The target is a bacterial Dabb family protein, or possibly one domain of it: MPIRHLVLLKFKPEVSAQQQAELEHAFCALQDAIADVISLEWGRNNSPEGLVKGFTHCFNLTFADDTGRARYLPHPVHQAFVAQLKPALDDVLVFDYTV

The starting binder is a nanobody, numbered sequentially along its chain: QVQLQESGGGLVQAGGSLRLSCAASGSTFSIVFTGWYRQAPGKEREFVAAIFSNGAILYADSVKGRFTISRDNAKNTVYLQMNSLKPEDTAVYYCAVRVKGRGYEEYWGQGTQVTVSS

All structures and effects here are computed, so each outcome reflects a prediction and not a laboratory measurement.

## Design 1: Ala56 to glutamate

With glutamate in place of Ala56, in the binder's CDR2, computed binding goes down sharply. The alanine rests against His25 and Ala26 on a target helix, whereas the variant cannot be placed reliably on the target. A close fit made by a methyl group probably leaves little room for a longer, charged side chain. The starting design remains the current lead.

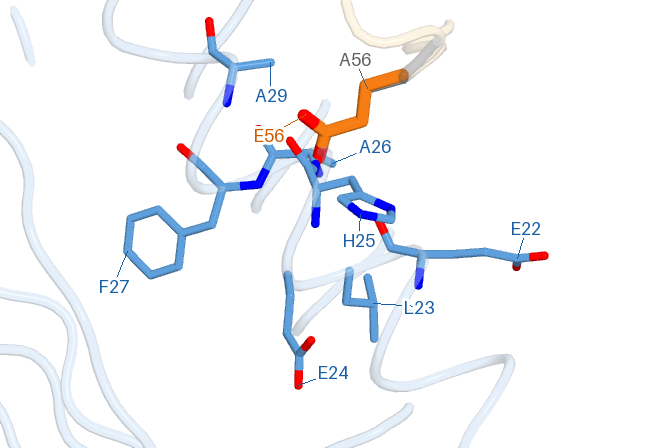
Glutamate (orange) in place of Ala56 (gray), overlaid on the earlier pose, with target residues including His25 and Ala26 in blue. Dashes in these pictures mark polar contacts in a single prediction; the text goes by what most predictions agree on, which may be fewer bonds.

## Design 2: Phe52 to valine

Valine in place of Phe52, also in CDR2, makes computed binding go down, and the change is discarded. The phenyl ring covers the target's Ala29 and Ala33, but valine reaches only Ala29. The binder's Tyr104 gains a hydrogen bond to the backbone of target Gln31, apparently too little to offset the lost nonpolar contact.

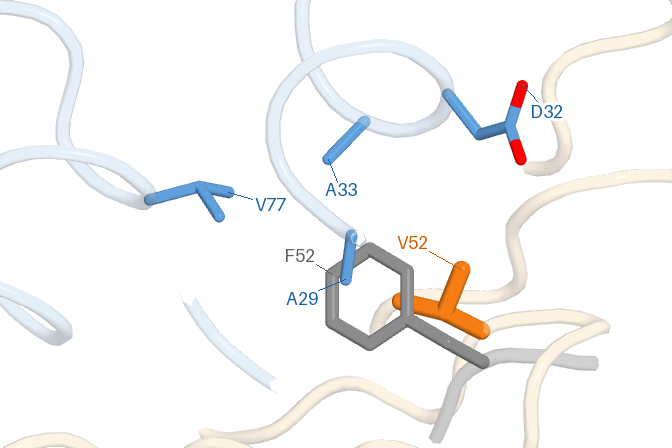
Valine in place of Phe52, with target Ala29, Asp32, Ala33 and Val77.

## Design 3: Leu58 to histidine

Histidine in place of Leu58 in CDR2 sends computed binding far down. Leucine lies against Ala80 and Phe81, a nonpolar patch on another helical stretch of the target. With histidine, the predicted complex becomes uncertain, perhaps because a flat, polar ring matches neither the shape nor the chemistry of that patch. Leucine stays.

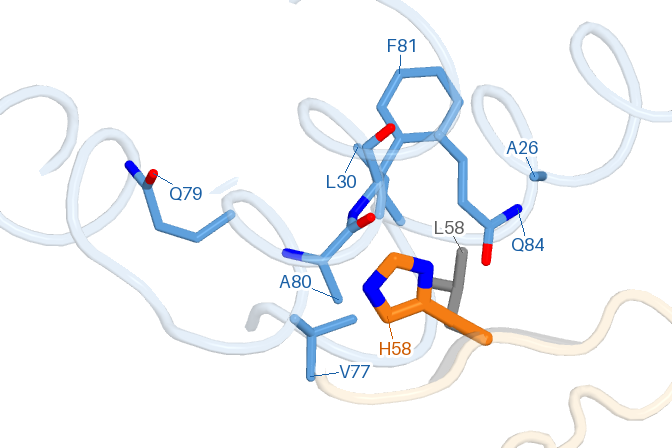
Histidine in place of Leu58, overlaid on the earlier pose near target Val77, Ala80 and Phe81.

## Design 4: Asn54 to leucine

Computed binding goes down steeply with leucine in place of Asn54 in CDR2. Asparagine forms a hydrogen bond to the backbone of target His25, while leucine makes no persistent contact. The two are similar in size, but leucine's side chain cannot hydrogen bond, which suggests that the amide is what matters. The current lead keeps it.

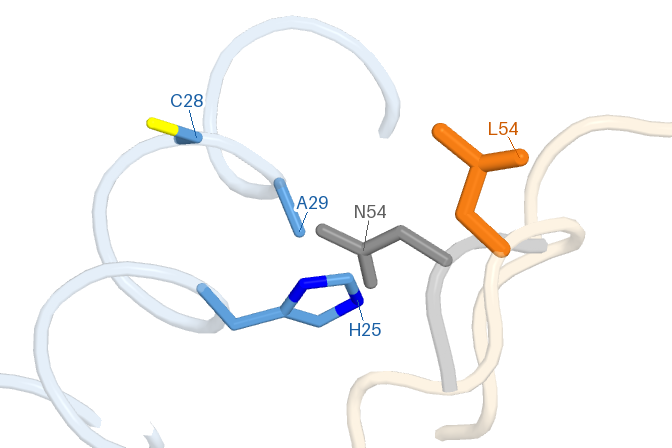
Leucine in place of Asn54, with target His25, Cys28 and Ala29.

## Design 5: Leu58 to arginine

Arginine in place of Leu58 takes computed binding down by a wide margin and is rejected. Where leucine meets the target's Ala80 and Phe81, this variant yields no dependable arrangement. Arginine is long and charged, and burying it against nonpolar groups would likely cost favorable interactions with water.

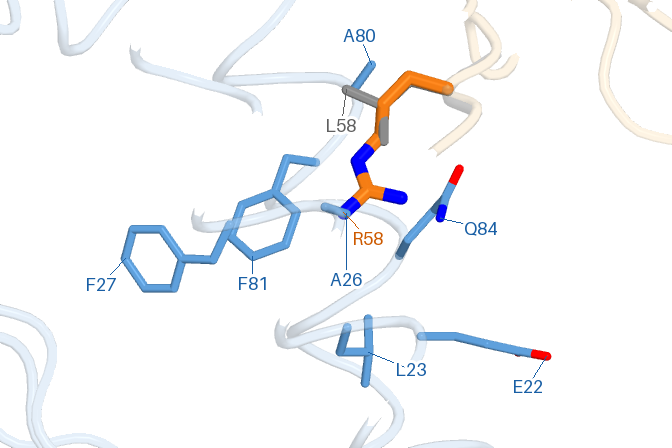
Arginine in place of Leu58, overlaid on the earlier pose near target Ala26, Ala80, Phe81 and Gln84.

## Design 6: Val32 to tyrosine

When the binder has tyrosine in place of Val32, in CDR1, computed binding goes down heavily. Valine sits against the target's Asp32. Tyrosine could in principle hydrogen bond to an aspartate, yet the binder's position becomes uncertain, possibly because the ring is too bulky for this spot. Valine is retained.

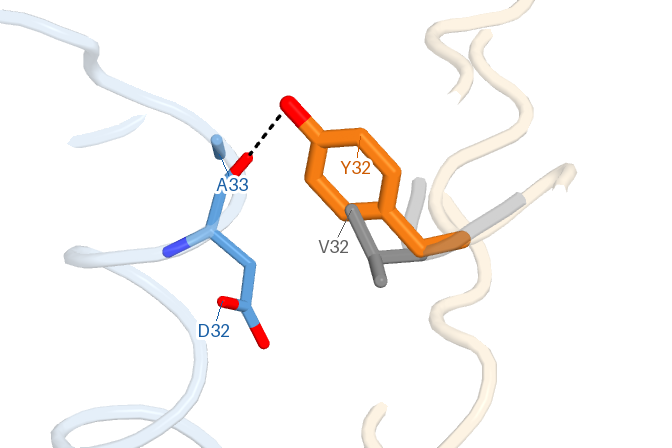
Tyrosine in place of Val32, with target Asp32 and Ala33.

## Design 7: Tyr104 to serine

Serine in place of Tyr104, in CDR3, leaves computed binding about level. Tyrosine hydrogen bonds to the target's Asp32, and the much shorter serine has no lasting contact. That bond seems dispensable in this design, as can happen when water competes for the same polar groups. The current lead keeps tyrosine.

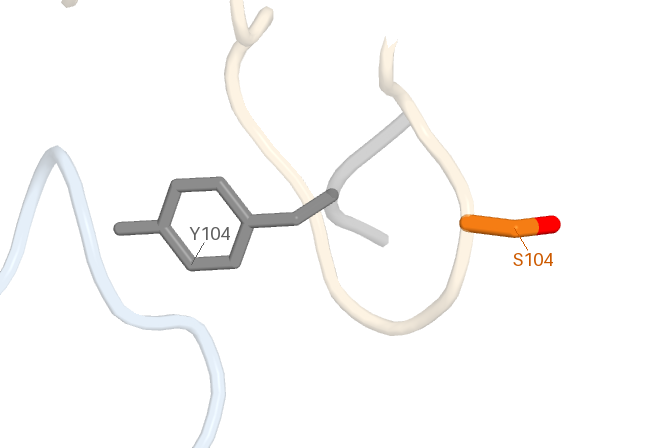
Serine in place of Tyr104, with the earlier binder overlaid on the new pose and no target residue close enough to draw.

## Design 8: Arg98 to lysine

Computed binding holds roughly steady with lysine in place of Arg98 in CDR3. Arginine hydrogen bonds to the backbone of target Asp32 and touches Asp32, Ala33 and Ala35. Lysine bonds to the backbone of Ala33 and leans on that residue. Either long, positive donor appears able to serve here, and arginine stays.

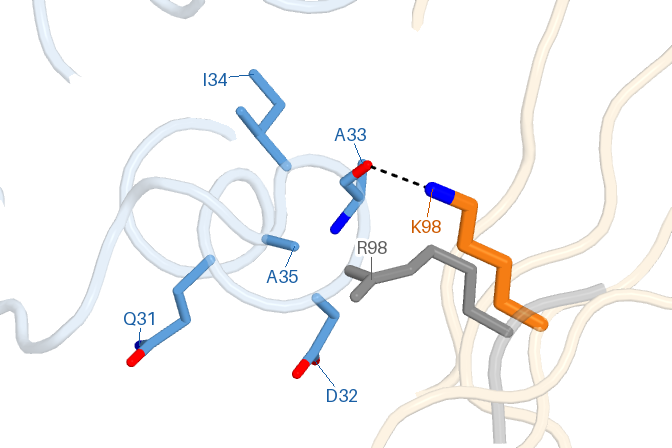
Lysine in place of Arg98, with target Asp32, Ala33 and Ala35.

## Design 9: Phe29 to serine

With serine in place of Phe29, in CDR1, computed binding goes up, and this design becomes the current lead. Neither residue touches the target consistently, so the contacts do not explain the gain. Exchanging a large ring for a small polar group may alter how the loop settles.

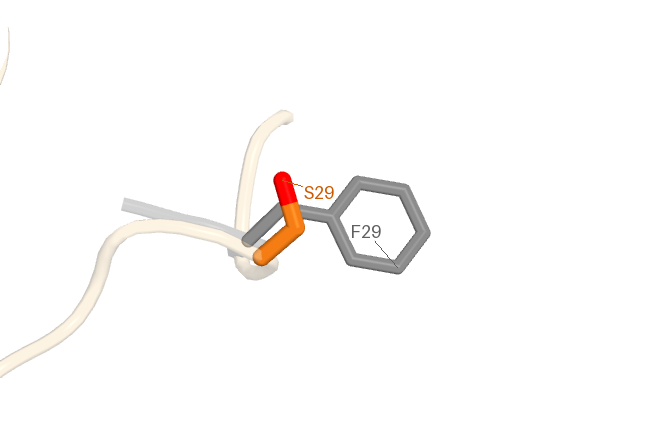
Serine in place of Phe29, with no target residue close enough to draw.

## Design 10: Gly103 to threonine

Threonine in place of Gly103, in CDR3, makes computed binding go up and joins Ser29 in the current lead. There is no stable target contact at this position before or after. Threonine allows fewer backbone conformations than glycine and might steady the loop beside the binder's Tyr104, though that is only an inference.

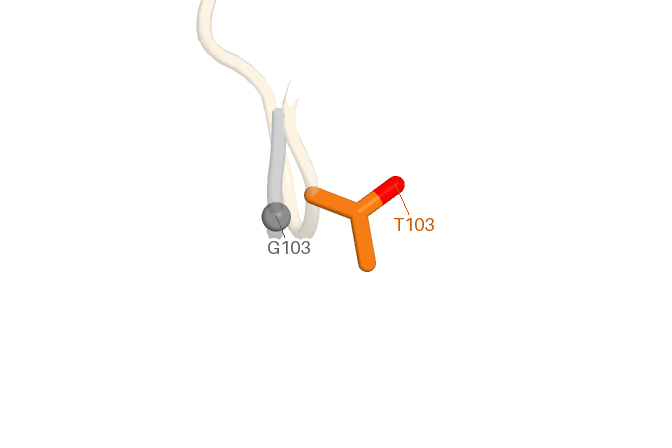
Threonine in place of Gly103, with no target residue near enough to show.

## Design 11: Phe52 to methionine

Computed binding goes down with methionine in place of Phe52, so phenylalanine stays. Like valine, methionine keeps the contact with target Ala29 and loses the one with Ala33. The binder's Arg98 picks up a contact with target Ala35, but evidently does not compensate. A broad ring seems better suited to spanning both alanines.

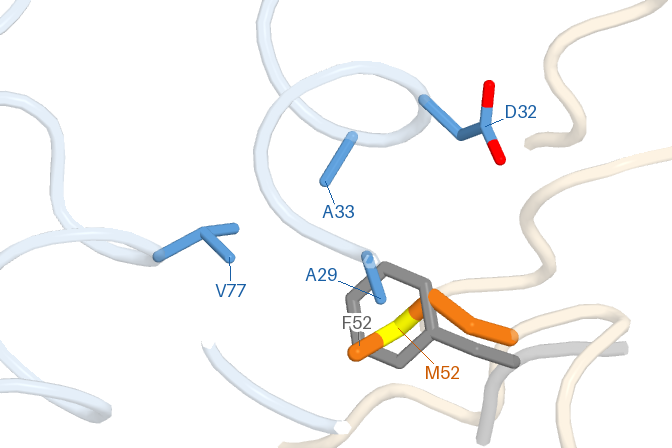
Methionine in place of Phe52, with target Ala29, Asp32, Ala33 and Val77.

## Design 12: Leu58 to alanine

Alanine in place of Leu58 brings computed binding down markedly and is set aside. Leucine's fit against target Ala80 and Phe81 gives way to a poorly defined complex. Since alanine adds neither bulk nor polarity, the result suggests that the patch also needs enough side chain to cover it.

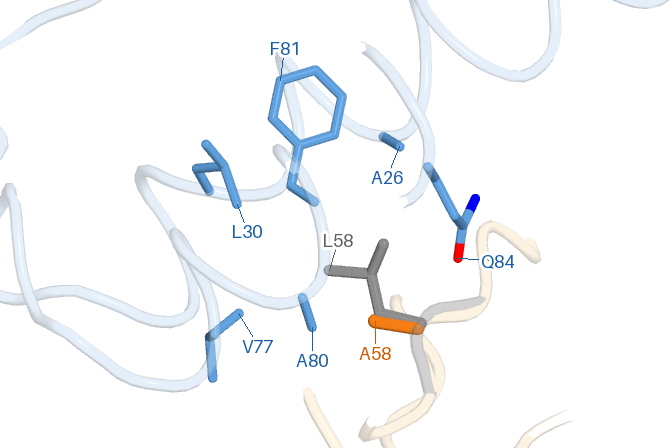
Alanine in place of Leu58, overlaid on the earlier pose near target Val77, Ala80 and Phe81.

## Design 13: Phe33 to methionine

For methionine in place of Phe33, in CDR1, computed binding goes up, and the change enters the current lead. The binder's phenylalanine originally touched target Ala33 and Val77, but by now meets only Ala33, as does methionine. The flexible chain may settle more comfortably there, although the unchanged contact does not establish a cause.

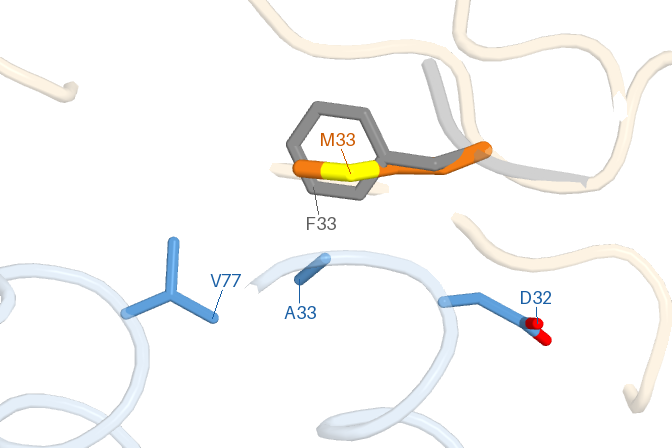
Methionine in place of Phe33, with target Asp32, Ala33 and Val77.

## Design 14: Tyr104 to histidine

Histidine in place of Tyr104 makes computed binding go down and is not adopted. In the current lead, tyrosine hydrogen bonds to target Asp32 and the backbone of Gln31, and also lies against Asp32. Histidine maintains none of this. Serine lost contact without penalty in an earlier design, so tyrosine may matter more now that it is more fully engaged, though the two replacements also differ chemically.

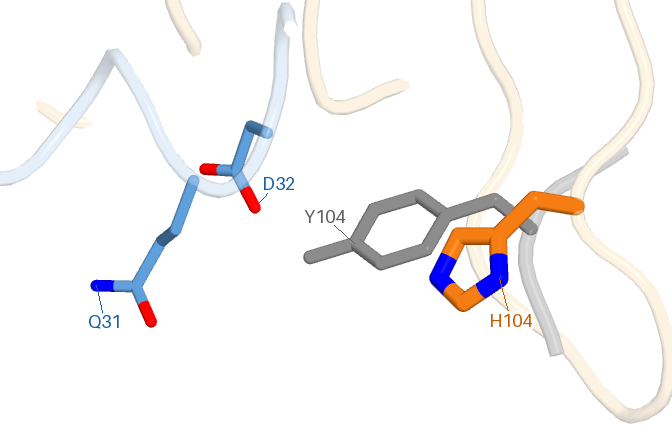
Histidine in place of Tyr104, with target Gln31 and Asp32.

## Design 15: Phe52 to tyrosine

With tyrosine in place of Phe52, computed binding goes down sharply. Phenylalanine bridges target Ala29 and Ala33, yet adding just a hydroxyl leaves no trustworthy predicted placement. That group may be crowded or buried without a partner. Together with valine and methionine, this points to a need for a wholly nonpolar ring, and phenylalanine stays.

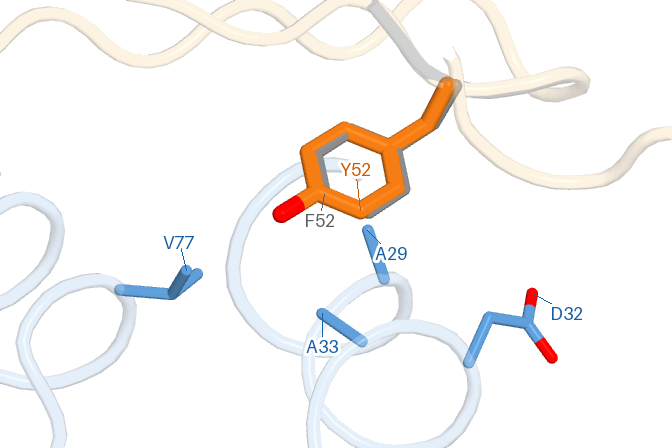
Tyrosine in place of Phe52, with target Ala29, Asp32, Ala33 and Val77.

## Design 16: Leu58 to tyrosine

Computed binding goes far down with tyrosine in place of Leu58, leaving the current lead as it is. Leucine's partners on the target, Ala80 and Phe81, might seem to invite an aromatic neighbor, but the variant finds no convincing position. The longer, rigid side chain probably fits the space poorly.

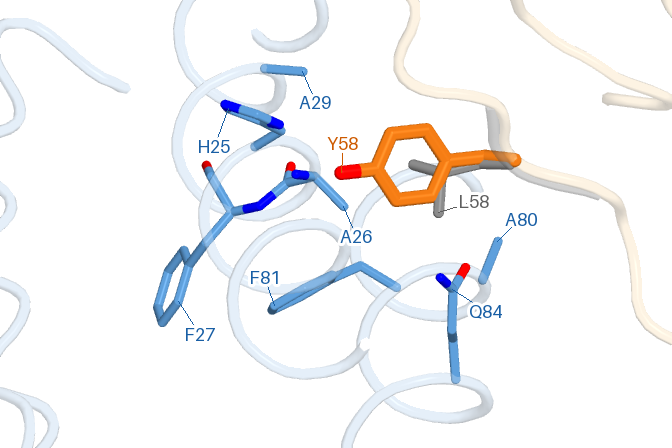
Tyrosine in place of Leu58, overlaid on the earlier pose near target Ala26, Ala80 and Phe81.

## Design 17: Tyr59 to leucine

Leucine in place of Tyr59, in CDR2, leaves computed binding essentially unchanged and is not carried forward. Both residues only graze the target's Ala80. Although it is next in sequence to the binder's sensitive Leu58, this position seems to lie at the margin of the interface.

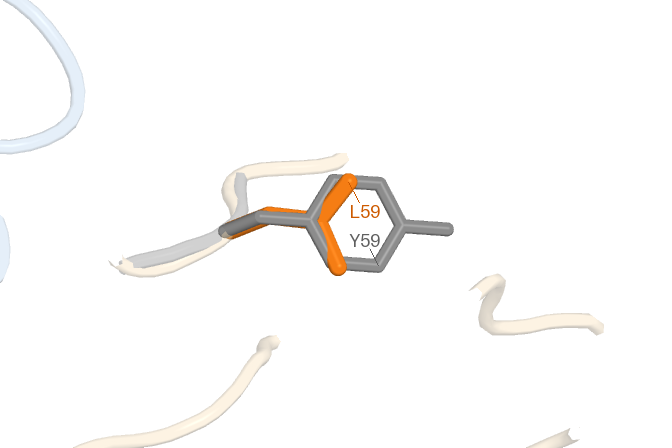
Leucine in place of Tyr59, with no target residue close enough to draw.

## Design 18: Leu58 to tryptophan

Tryptophan in place of Leu58 drives computed binding down steeply and is discarded. Again, leucine's contact with target Ala80 and Phe81 is replaced by an unreliable prediction. Hydrophobicity alone appears insufficient: all the replacements tried are consistent with a site that needs a medium-sized aliphatic side chain.

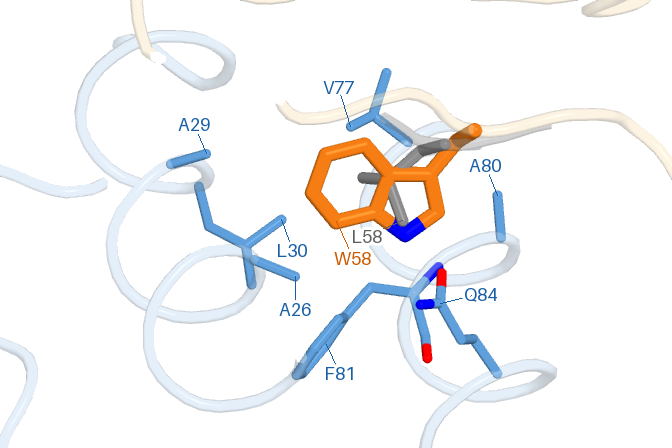
Tryptophan in place of Leu58, with target Ala26, Val77, Ala80, Phe81 and Gln84.

## The resulting binder

The best design overall is design 13, which carries Ser29, Thr103 and Met33. Its computed binding is far above that of the start, and its interface is predicted with confidence.

Its sequence is: QVQLQESGGGLVQAGGSLRLSCAASGSTSSIVMTGWYRQAPGKEREFVAAIFSNGAILYADSVKGRFTISRDNAKNTVYLQMNSLKPEDTAVYYCAVRVKGRTYEEYWGQGTQVTVSS

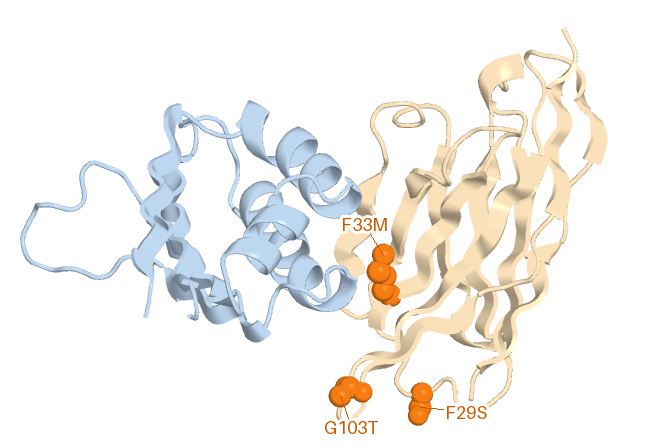
The final complex, with the target pale blue, the binder pale orange and the side chains that differ from the start as orange spheres.

## What the target wants

The predictions favor closely fitted nonpolar side chains against the target's alanine-rich helices, supplied mainly by CDR2. Binder position 58 prefers leucine against Ala80 and Phe81, position 52 phenylalanine across Ala29 and Ala33, and position 56 a small alanine against His25 and Ala26. In CDR1, compact Val32 suits target Asp32, and methionine is preferred to phenylalanine at position 33, against target Ala33. The binder's framework Phe47 contacts target Pro76 and Val77, but was never varied.

Among polar contacts, the predictions favor binder Asn54 bonding to the backbone of His25, and arginine or lysine at position 98 bonding to the backbone at Asp32 or Ala33. Binder Tyr104 is worth keeping once it engages both Gln31 and Asp32. Outside direct contact, Ser29 and Thr103 are favored in the binder's loops, for reasons that remain uncertain.

The changes to avoid, on these predictions, are added bulk at binder position 32, a long acidic side chain at 56, loss of the amide at 54, loss or hydroxylation of the ring at 52, and smaller, polar or aromatic replacements at 58.